# Designing a minibinder against adhesion protein FadA

The target is adhesion protein FadA from the DPANN group, possibly a single domain of it.

Target sequence: MAKKSLKVITLLALMAIPQSISINESYSPKLRKLENIEKEEIAKKEIAKKRYELIEINETIESIERKRDFILMRLNEKDTRDSMKNEYTKRLNKINEELKEYYSRRIQYID

Starting binder sequence: MSLRSLIKDFAYFAFYFDDDDDDDGNEVLARLAADIAKEMKEEKVSNEEAQELLKSAVEEAAKTGPSPEKVQKVISLLATIIEIASQ

Here is the predicted structure of the unmutated complex.
Amino acid sequence: MAKKSLKVITLLALMAIPQSISINESYSPKLRKLENIEKEEIAKKEIAKKRYELIEINETIESIERKRDFILMRLNEKDTRDSMKNEYTKRLNKINEELKEYYSRRIQYID
Amino acid sequence: MSLRSLIKDFAYFAFYFDDDDDDDGNEVLARLAADIAKEMKEEKVSNEEAQELLKSAVEEAAKTGPSPEKVQKVISLLATIIEIASQ
């Protein structure tokens, strides 16, 4: 519902009945009320969408942070082979870059 | 134990890095599989001993919280690697 065509249809209806100024004044307040209700519904949908997207970003960040914490654990273990420490270090660098990207995206939603 | 550590690192890597369509990750897992087979032969670890190490190492690694489906997939992969290496 609530499309651009609703505003066009409403405006055309106003022009099709160019009666007295009192009709325009009476209809004009109701038109503004309908437009305000539509704007409020759109804003509510945008707020809900942002909240959903923020939840997904936070879940993704938590998943990536768990990988980072796991890698740090393996890098600190004495029985971890040097070749694997090298692989974990490479992955840690990639993870830190990924986290920077997600932290940056999250800031756009929180602030 | 060196073999146990290899099996544990295979499981950890498979749990956290296998799903990303990452050619580097698959290469690491392939190298670990080859290292497992090599270590079994160098240390003369029997299939039965390696399967016990597999159970112990994966149980430890699974405590980090991967899904049961992923745990079972990795157990199957490692069991296959061990079986082939024992031939």

All structures here are computed models, so read every effect on binding as a prediction rather than a measurement.

## Binder helices 1 and 3

True or false: a binder with the mutations Y16L and T64F would be predicted to outperform its parent, the best design so far. True, it would. L16 keeps the tyrosine's contact with target F70 and adds packing and a backbone hydrogen bond with target K67. In helix 3, T64 has no steady partner, whereas F64 rests against target R66 and F70. Fuller nonpolar cover around F70 may explain the gain, though neither mutation can be credited alone. Both are carried forward.

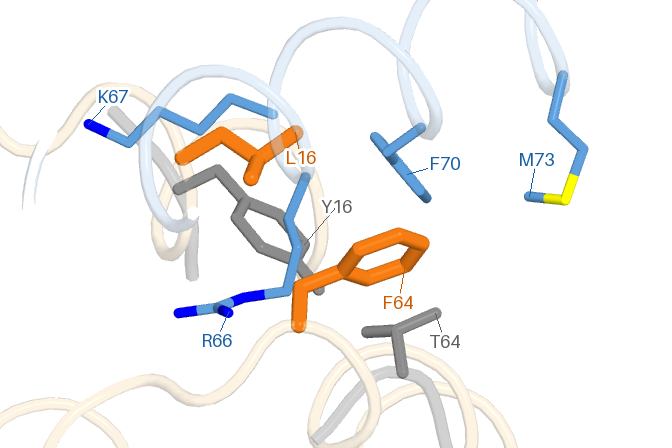
Y16L and T64F beside target R66, K67, F70 and M73, with old side chains gray, new ones orange and target residues blue. These views use one predicted model apiece and draw its polar contacts as dashes; the discussion ignores those that don't recur across predictions.

Does S5P, in helix 1, render the binder less effective? No, it is predicted to be about equally effective. Proline still touches target D79 but gives up the serine's hydrogen bonds to target R74 and the D79 backbone, suggesting that these are dispensable. The parent stays.

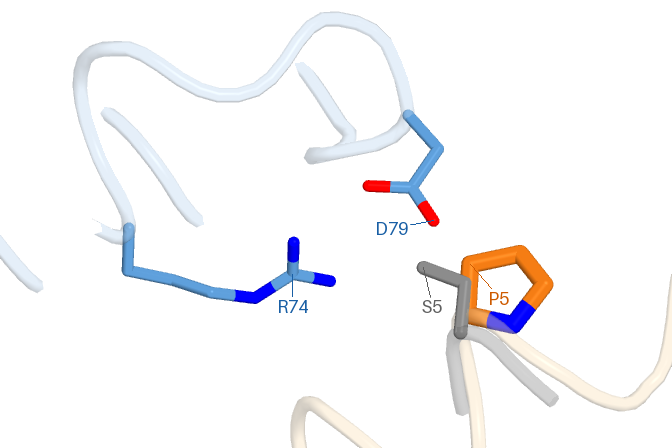
S5P with target R74 and D79.

Is the Y12G design predicted to bind more strongly? Yes, it appears to, and it becomes the parent. The helix 1 tyrosine lies against target F70 and R74, while glycine only grazes F70. Lost contacts do not explain a gain, but perhaps removing the ring lets neighboring side chains settle more comfortably.

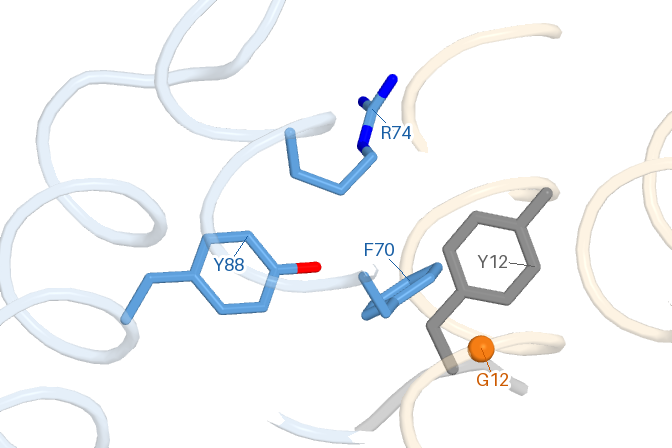
Y12G with target F70, R74 and Y88.

Would you expect the K8L design to keep, gain or lose binding? It is predicted to gain a great deal. In helix 1, K8 holds a positive charge close to the positive target R74. Leucine keeps the packing against that arginine without the charge, so relief of repulsion is the likely reason. This design is the new parent.

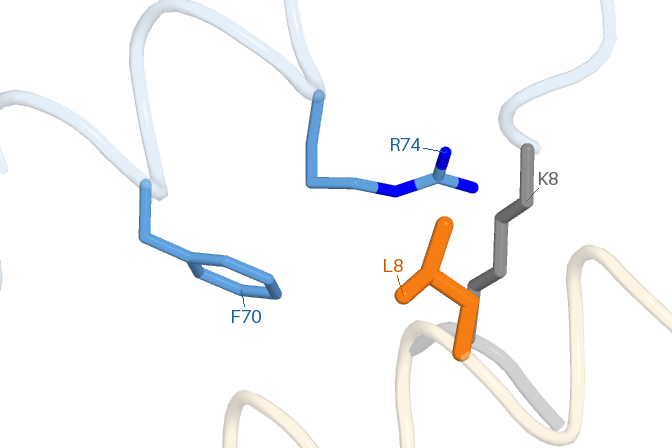
K8L with target F70 and R74.

## The binder's N-terminus and positions across the fold

Does the design with M1V and A61L outperform the parent? No, it is predicted to underperform. At the start of the chain, M1 brushes target D79, while V1 finds no steady partner. In helix 3, L61 reaches target F70, which alanine does not, but binder D35 loses its packing against target R81. The added bulk may shift the fit, and the parent stays.

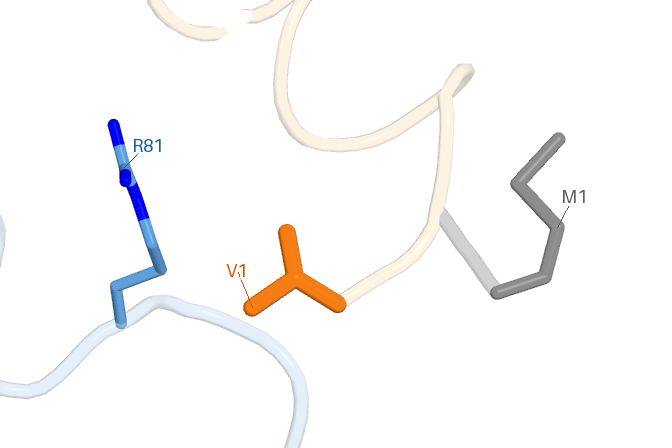
M1V near target R81, with the old binder laid onto the new pose.

True or false: M1V alone would be predicted to outperform the parent. False, the two would roughly tie. Valine now touches target R81, and both it and binder S2 form backbone hydrogen bonds with target D79, without evident benefit. The parent stays, and the tie points to A61L, alone or in combination, as the previous design's problem.

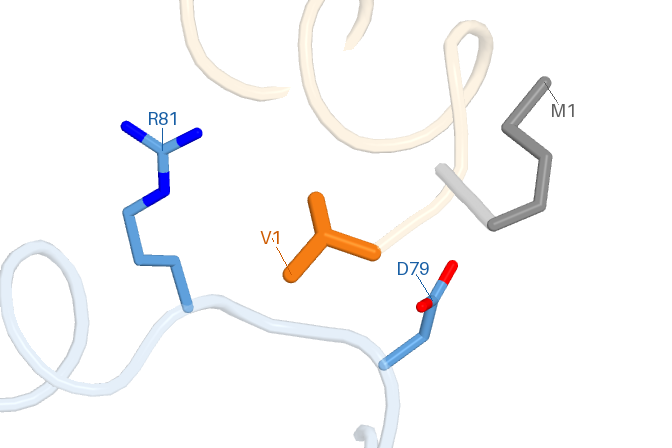
M1V with target D79 and R81.

Does N26Q make the binder less effective? No, it is predicted to work about as well. Neither amide at this helix 2 position holds a steady target contact, so the parent is kept.

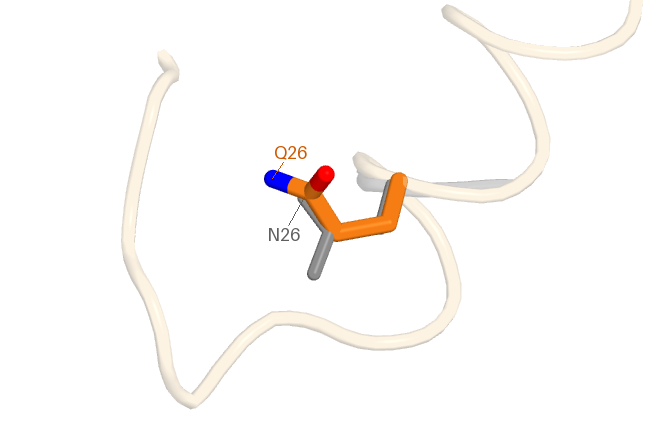
N26Q, with no target residue close enough to draw.

Is the design with M1V and E43N predicted to bind more strongly? No, it appears comparable, and the parent stays. V1 meets target R81 as binder L6 loses touch with it. Position 43, in helix 2, engages the target with neither side chain.

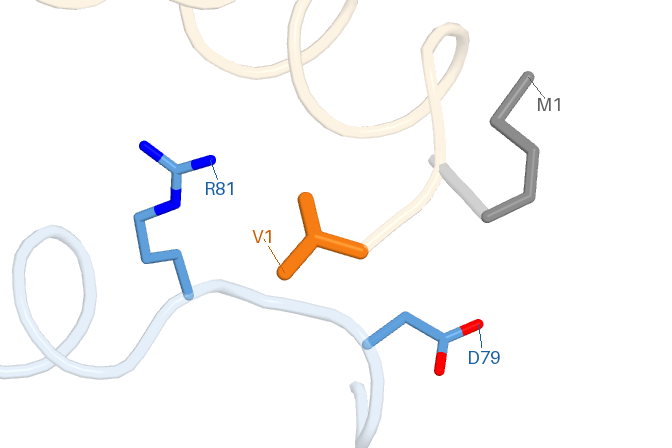
M1V near target D79 and R81, with the old binder laid onto the new pose.

Should we expect L54A to keep, gain or lose binding? It is likely to keep it. Neither leucine nor alanine at this helix 3 position steadily touches the target. The parent is unchanged.

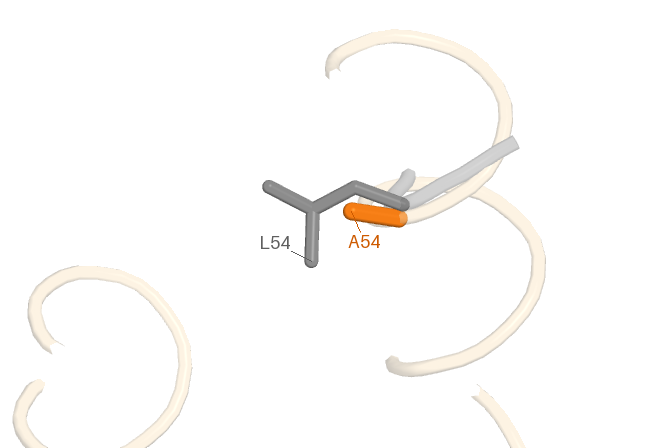
L54A, with no target residue near enough to show.

## Helix 1 and the target's R74, Y88 and R91

Does the D9W design outperform the parent? No, it is predicted to underperform badly, and the model cannot place it on the target with confidence. D9 forms a salt bridge with target R74, hydrogen-bonds to target Y88 and nestles against M84 and Y88. Tryptophan has no negative charge and is probably too large for this space. The parent stays.

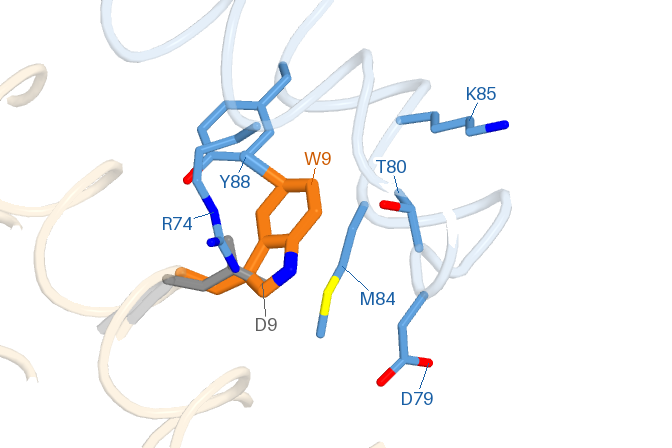
D9W with target R74, D79, T80, M84, K85 and Y88.

True or false: F17Y with E60D would be predicted to outperform the parent. False, it would underperform, and neither is kept. F17 touches target K67, I71, R91 and I95, but tyrosine retains only R91, and binder L16 shifts from target F70 toward I71 and Y88. In helix 3, D60 loses the glutamate's faint contact with target M73. A hydroxyl may suit the greasy isoleucine patch poorly, though the two mutations are not separated.

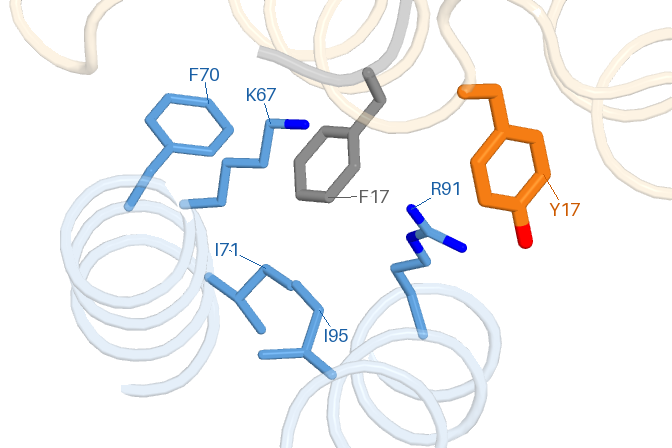
F17Y with target K67, F70, I71, R91 and I95.

Does F13I leave the binder less effective? No, it is predicted to be similarly effective. The ring spans target M84, E87, Y88 and R91, while isoleucine holds only Y88 and R91. A smaller hydrophobic side chain seems sufficient, though the parent stays.

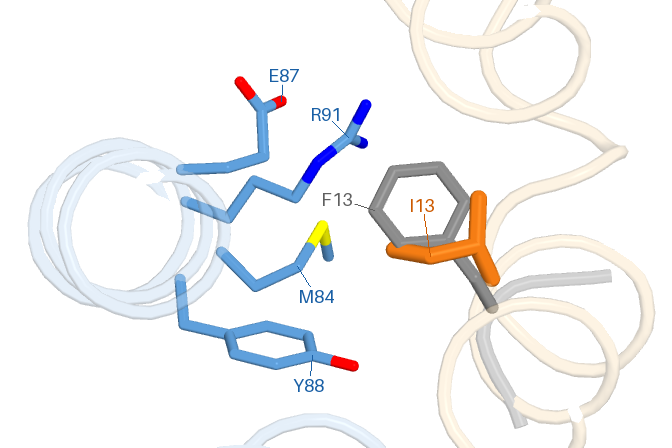
F13I with target M84, E87, Y88 and R91.

## The chain ends, helix 4 and position 13

Is the design with M1V and S86T predicted to bind more strongly? No, it looks comparable. V1 trades a light touch on target D79 for packing against R81, and position 86, in helix 4, has no steady contact before or after. The parent remains.

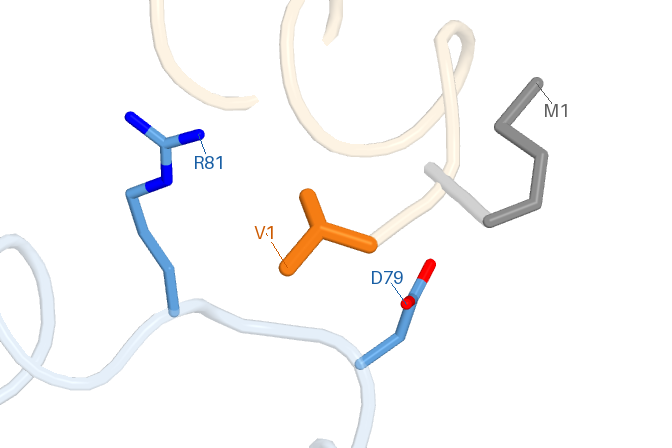
M1V beside target D79 and R81.

Is the binder's T80A mutation expected to keep, gain or lose binding? It is likely to keep it. Neither threonine nor alanine at this helix 4 position engages the target, and the parent stays.

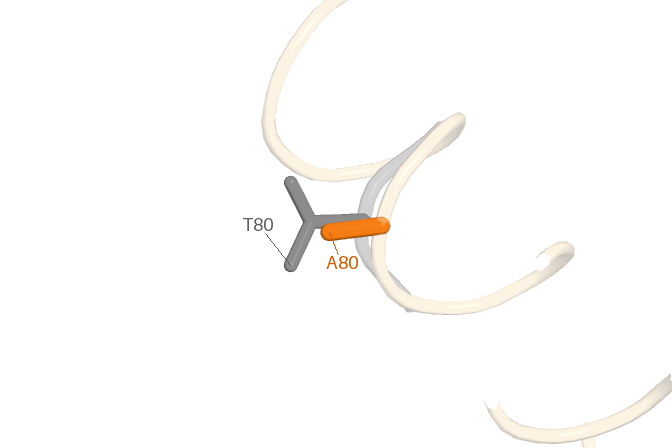
Binder T80A, with no target residue within drawing range.

Does the design with F13I and E43N outperform the parent? No, they are predicted to perform alike. Isoleucine here reaches target M84, Y88 and R91, missing only the ring's contact with E87, while position 43 again has no partner. Neither mutation is adopted.

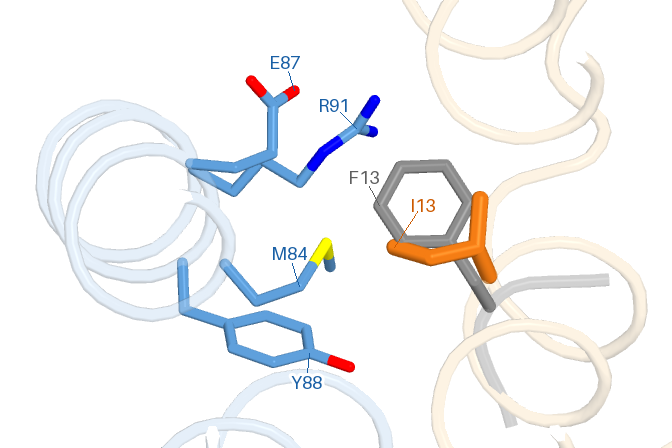
F13I against target M84, E87, Y88 and R91.

## Around the target's R81 and M84

True or false: D35A would be predicted to outperform the parent. False, they would about tie, so the parent stays. The helix 2 aspartate forms a salt bridge with target R81, which alanine merely skims. A new bridge between binder D20 and target K67 may compensate, or the original may contribute little.

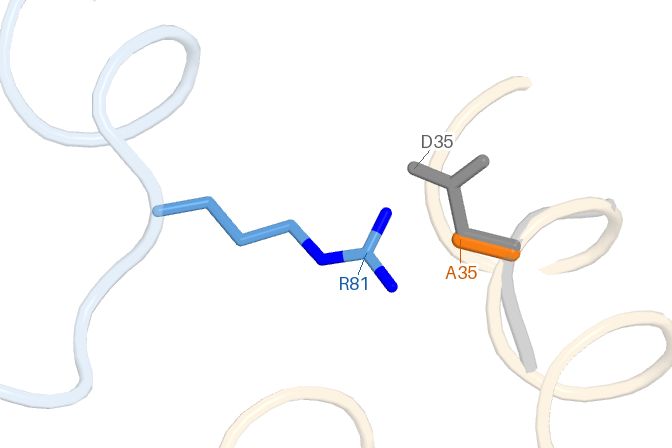
D35A with target R81.

Do L6F and L32R together render the binder less effective? Yes, it is predicted to be far less effective, with no reliable bound arrangement. In the parent, which stays, L6 in helix 1 leans on target R81 and L32 in helix 2 on target M84. Arginine would bring charge to a nonpolar contact and phenylalanine could crowd R81, so either or both may be responsible.

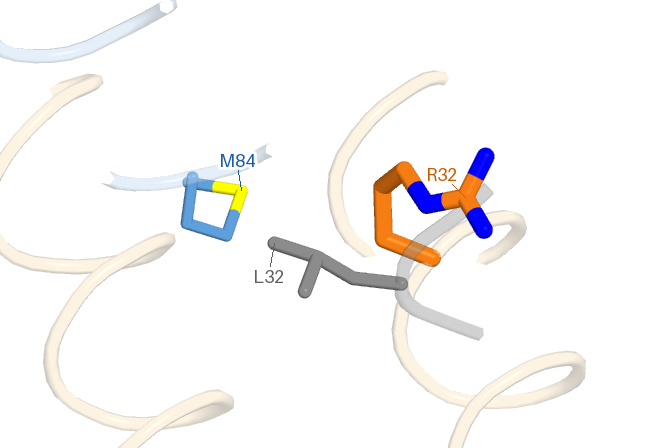
L32R near target M84, with the variant laid onto the earlier design's pose.

Is the D9E design predicted to bind more strongly? No, it appears to bind more weakly and is set aside. Glutamate preserves the aspartate's contacts with target R74, M84 and Y88. However, binder S5 and L8 lose hold of R74, and binder L6 of R81, while binder L16 gains target I71 and Y88. The longer side chain probably nudges helix 1 out of position. Together with D9W, this suggests that size matters here even when charge is preserved.

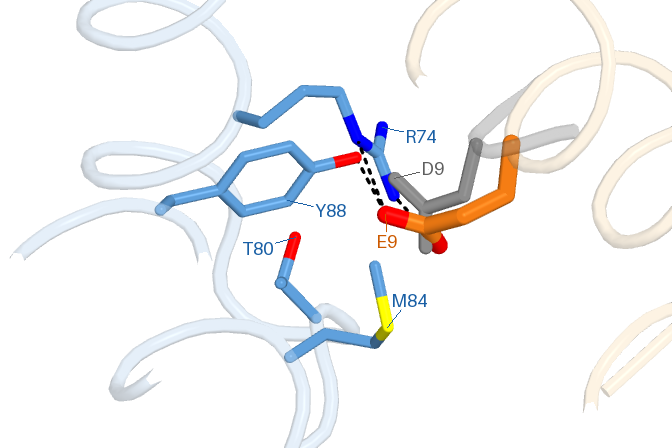
D9E with target R74, T80, M84 and Y88.

Would you expect L6Q to keep, gain or lose binding? It is likely to keep it. Glutamine lies against target R81 as leucine does and adds a hydrogen bond, while binder D35 loses its packing there. The position seems to accept a polar side chain, and the parent stays.

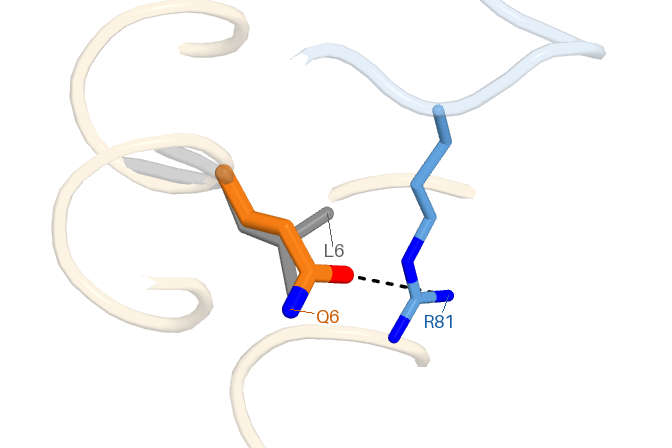
L6Q with target R81.

## What this target wants from a binder

The best design carries K8L, Y12G, Y16L and T64F. It has a confidently modeled interface and is predicted to bind far better than the starting binder.

Final binder sequence: MSLRSLILDFAGFAFLFDDDDDDDGNEVLARLAADIAKEMKEEKVSNEEAQELLKSAVEEAAKFGPSPEKVQKVISLLATIIEIASQ

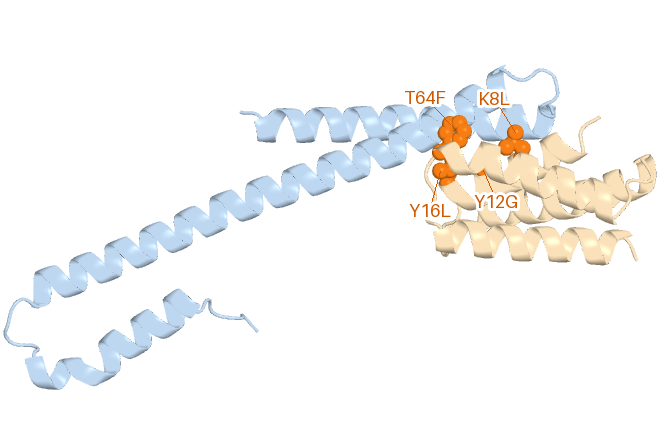
The whole final complex, with the target pale blue, the binder pale orange and side chains that differ from the start as orange spheres.

The predictions favor a binder whose helix 1 carries most of the interface. Beside target R74, they prefer uncharged leucine to lysine at binder position 8, and a short aspartate at position 9, which also reaches target Y88. Around target F70, they favor glycine over tyrosine at position 12, along with the pairing of L16 and F64.

Hydrophobic side chains hold the rest of the modeled surface: phenylalanine or isoleucine at position 13 against target Y88 and R91, F17 against target I71 and I95, and V28 and L32 against target M84. Binder positions 1, 5, 6 and 35, near target D79 and R81, each tolerate a substitution, and the changes away from the interface make little difference.

The predictions argue against a positive charge at position 8 and a larger side chain at position 9. They also call for caution with A61L and with the pairs F17Y/E60D and L6F/L32R, where the individual effects remain unresolved.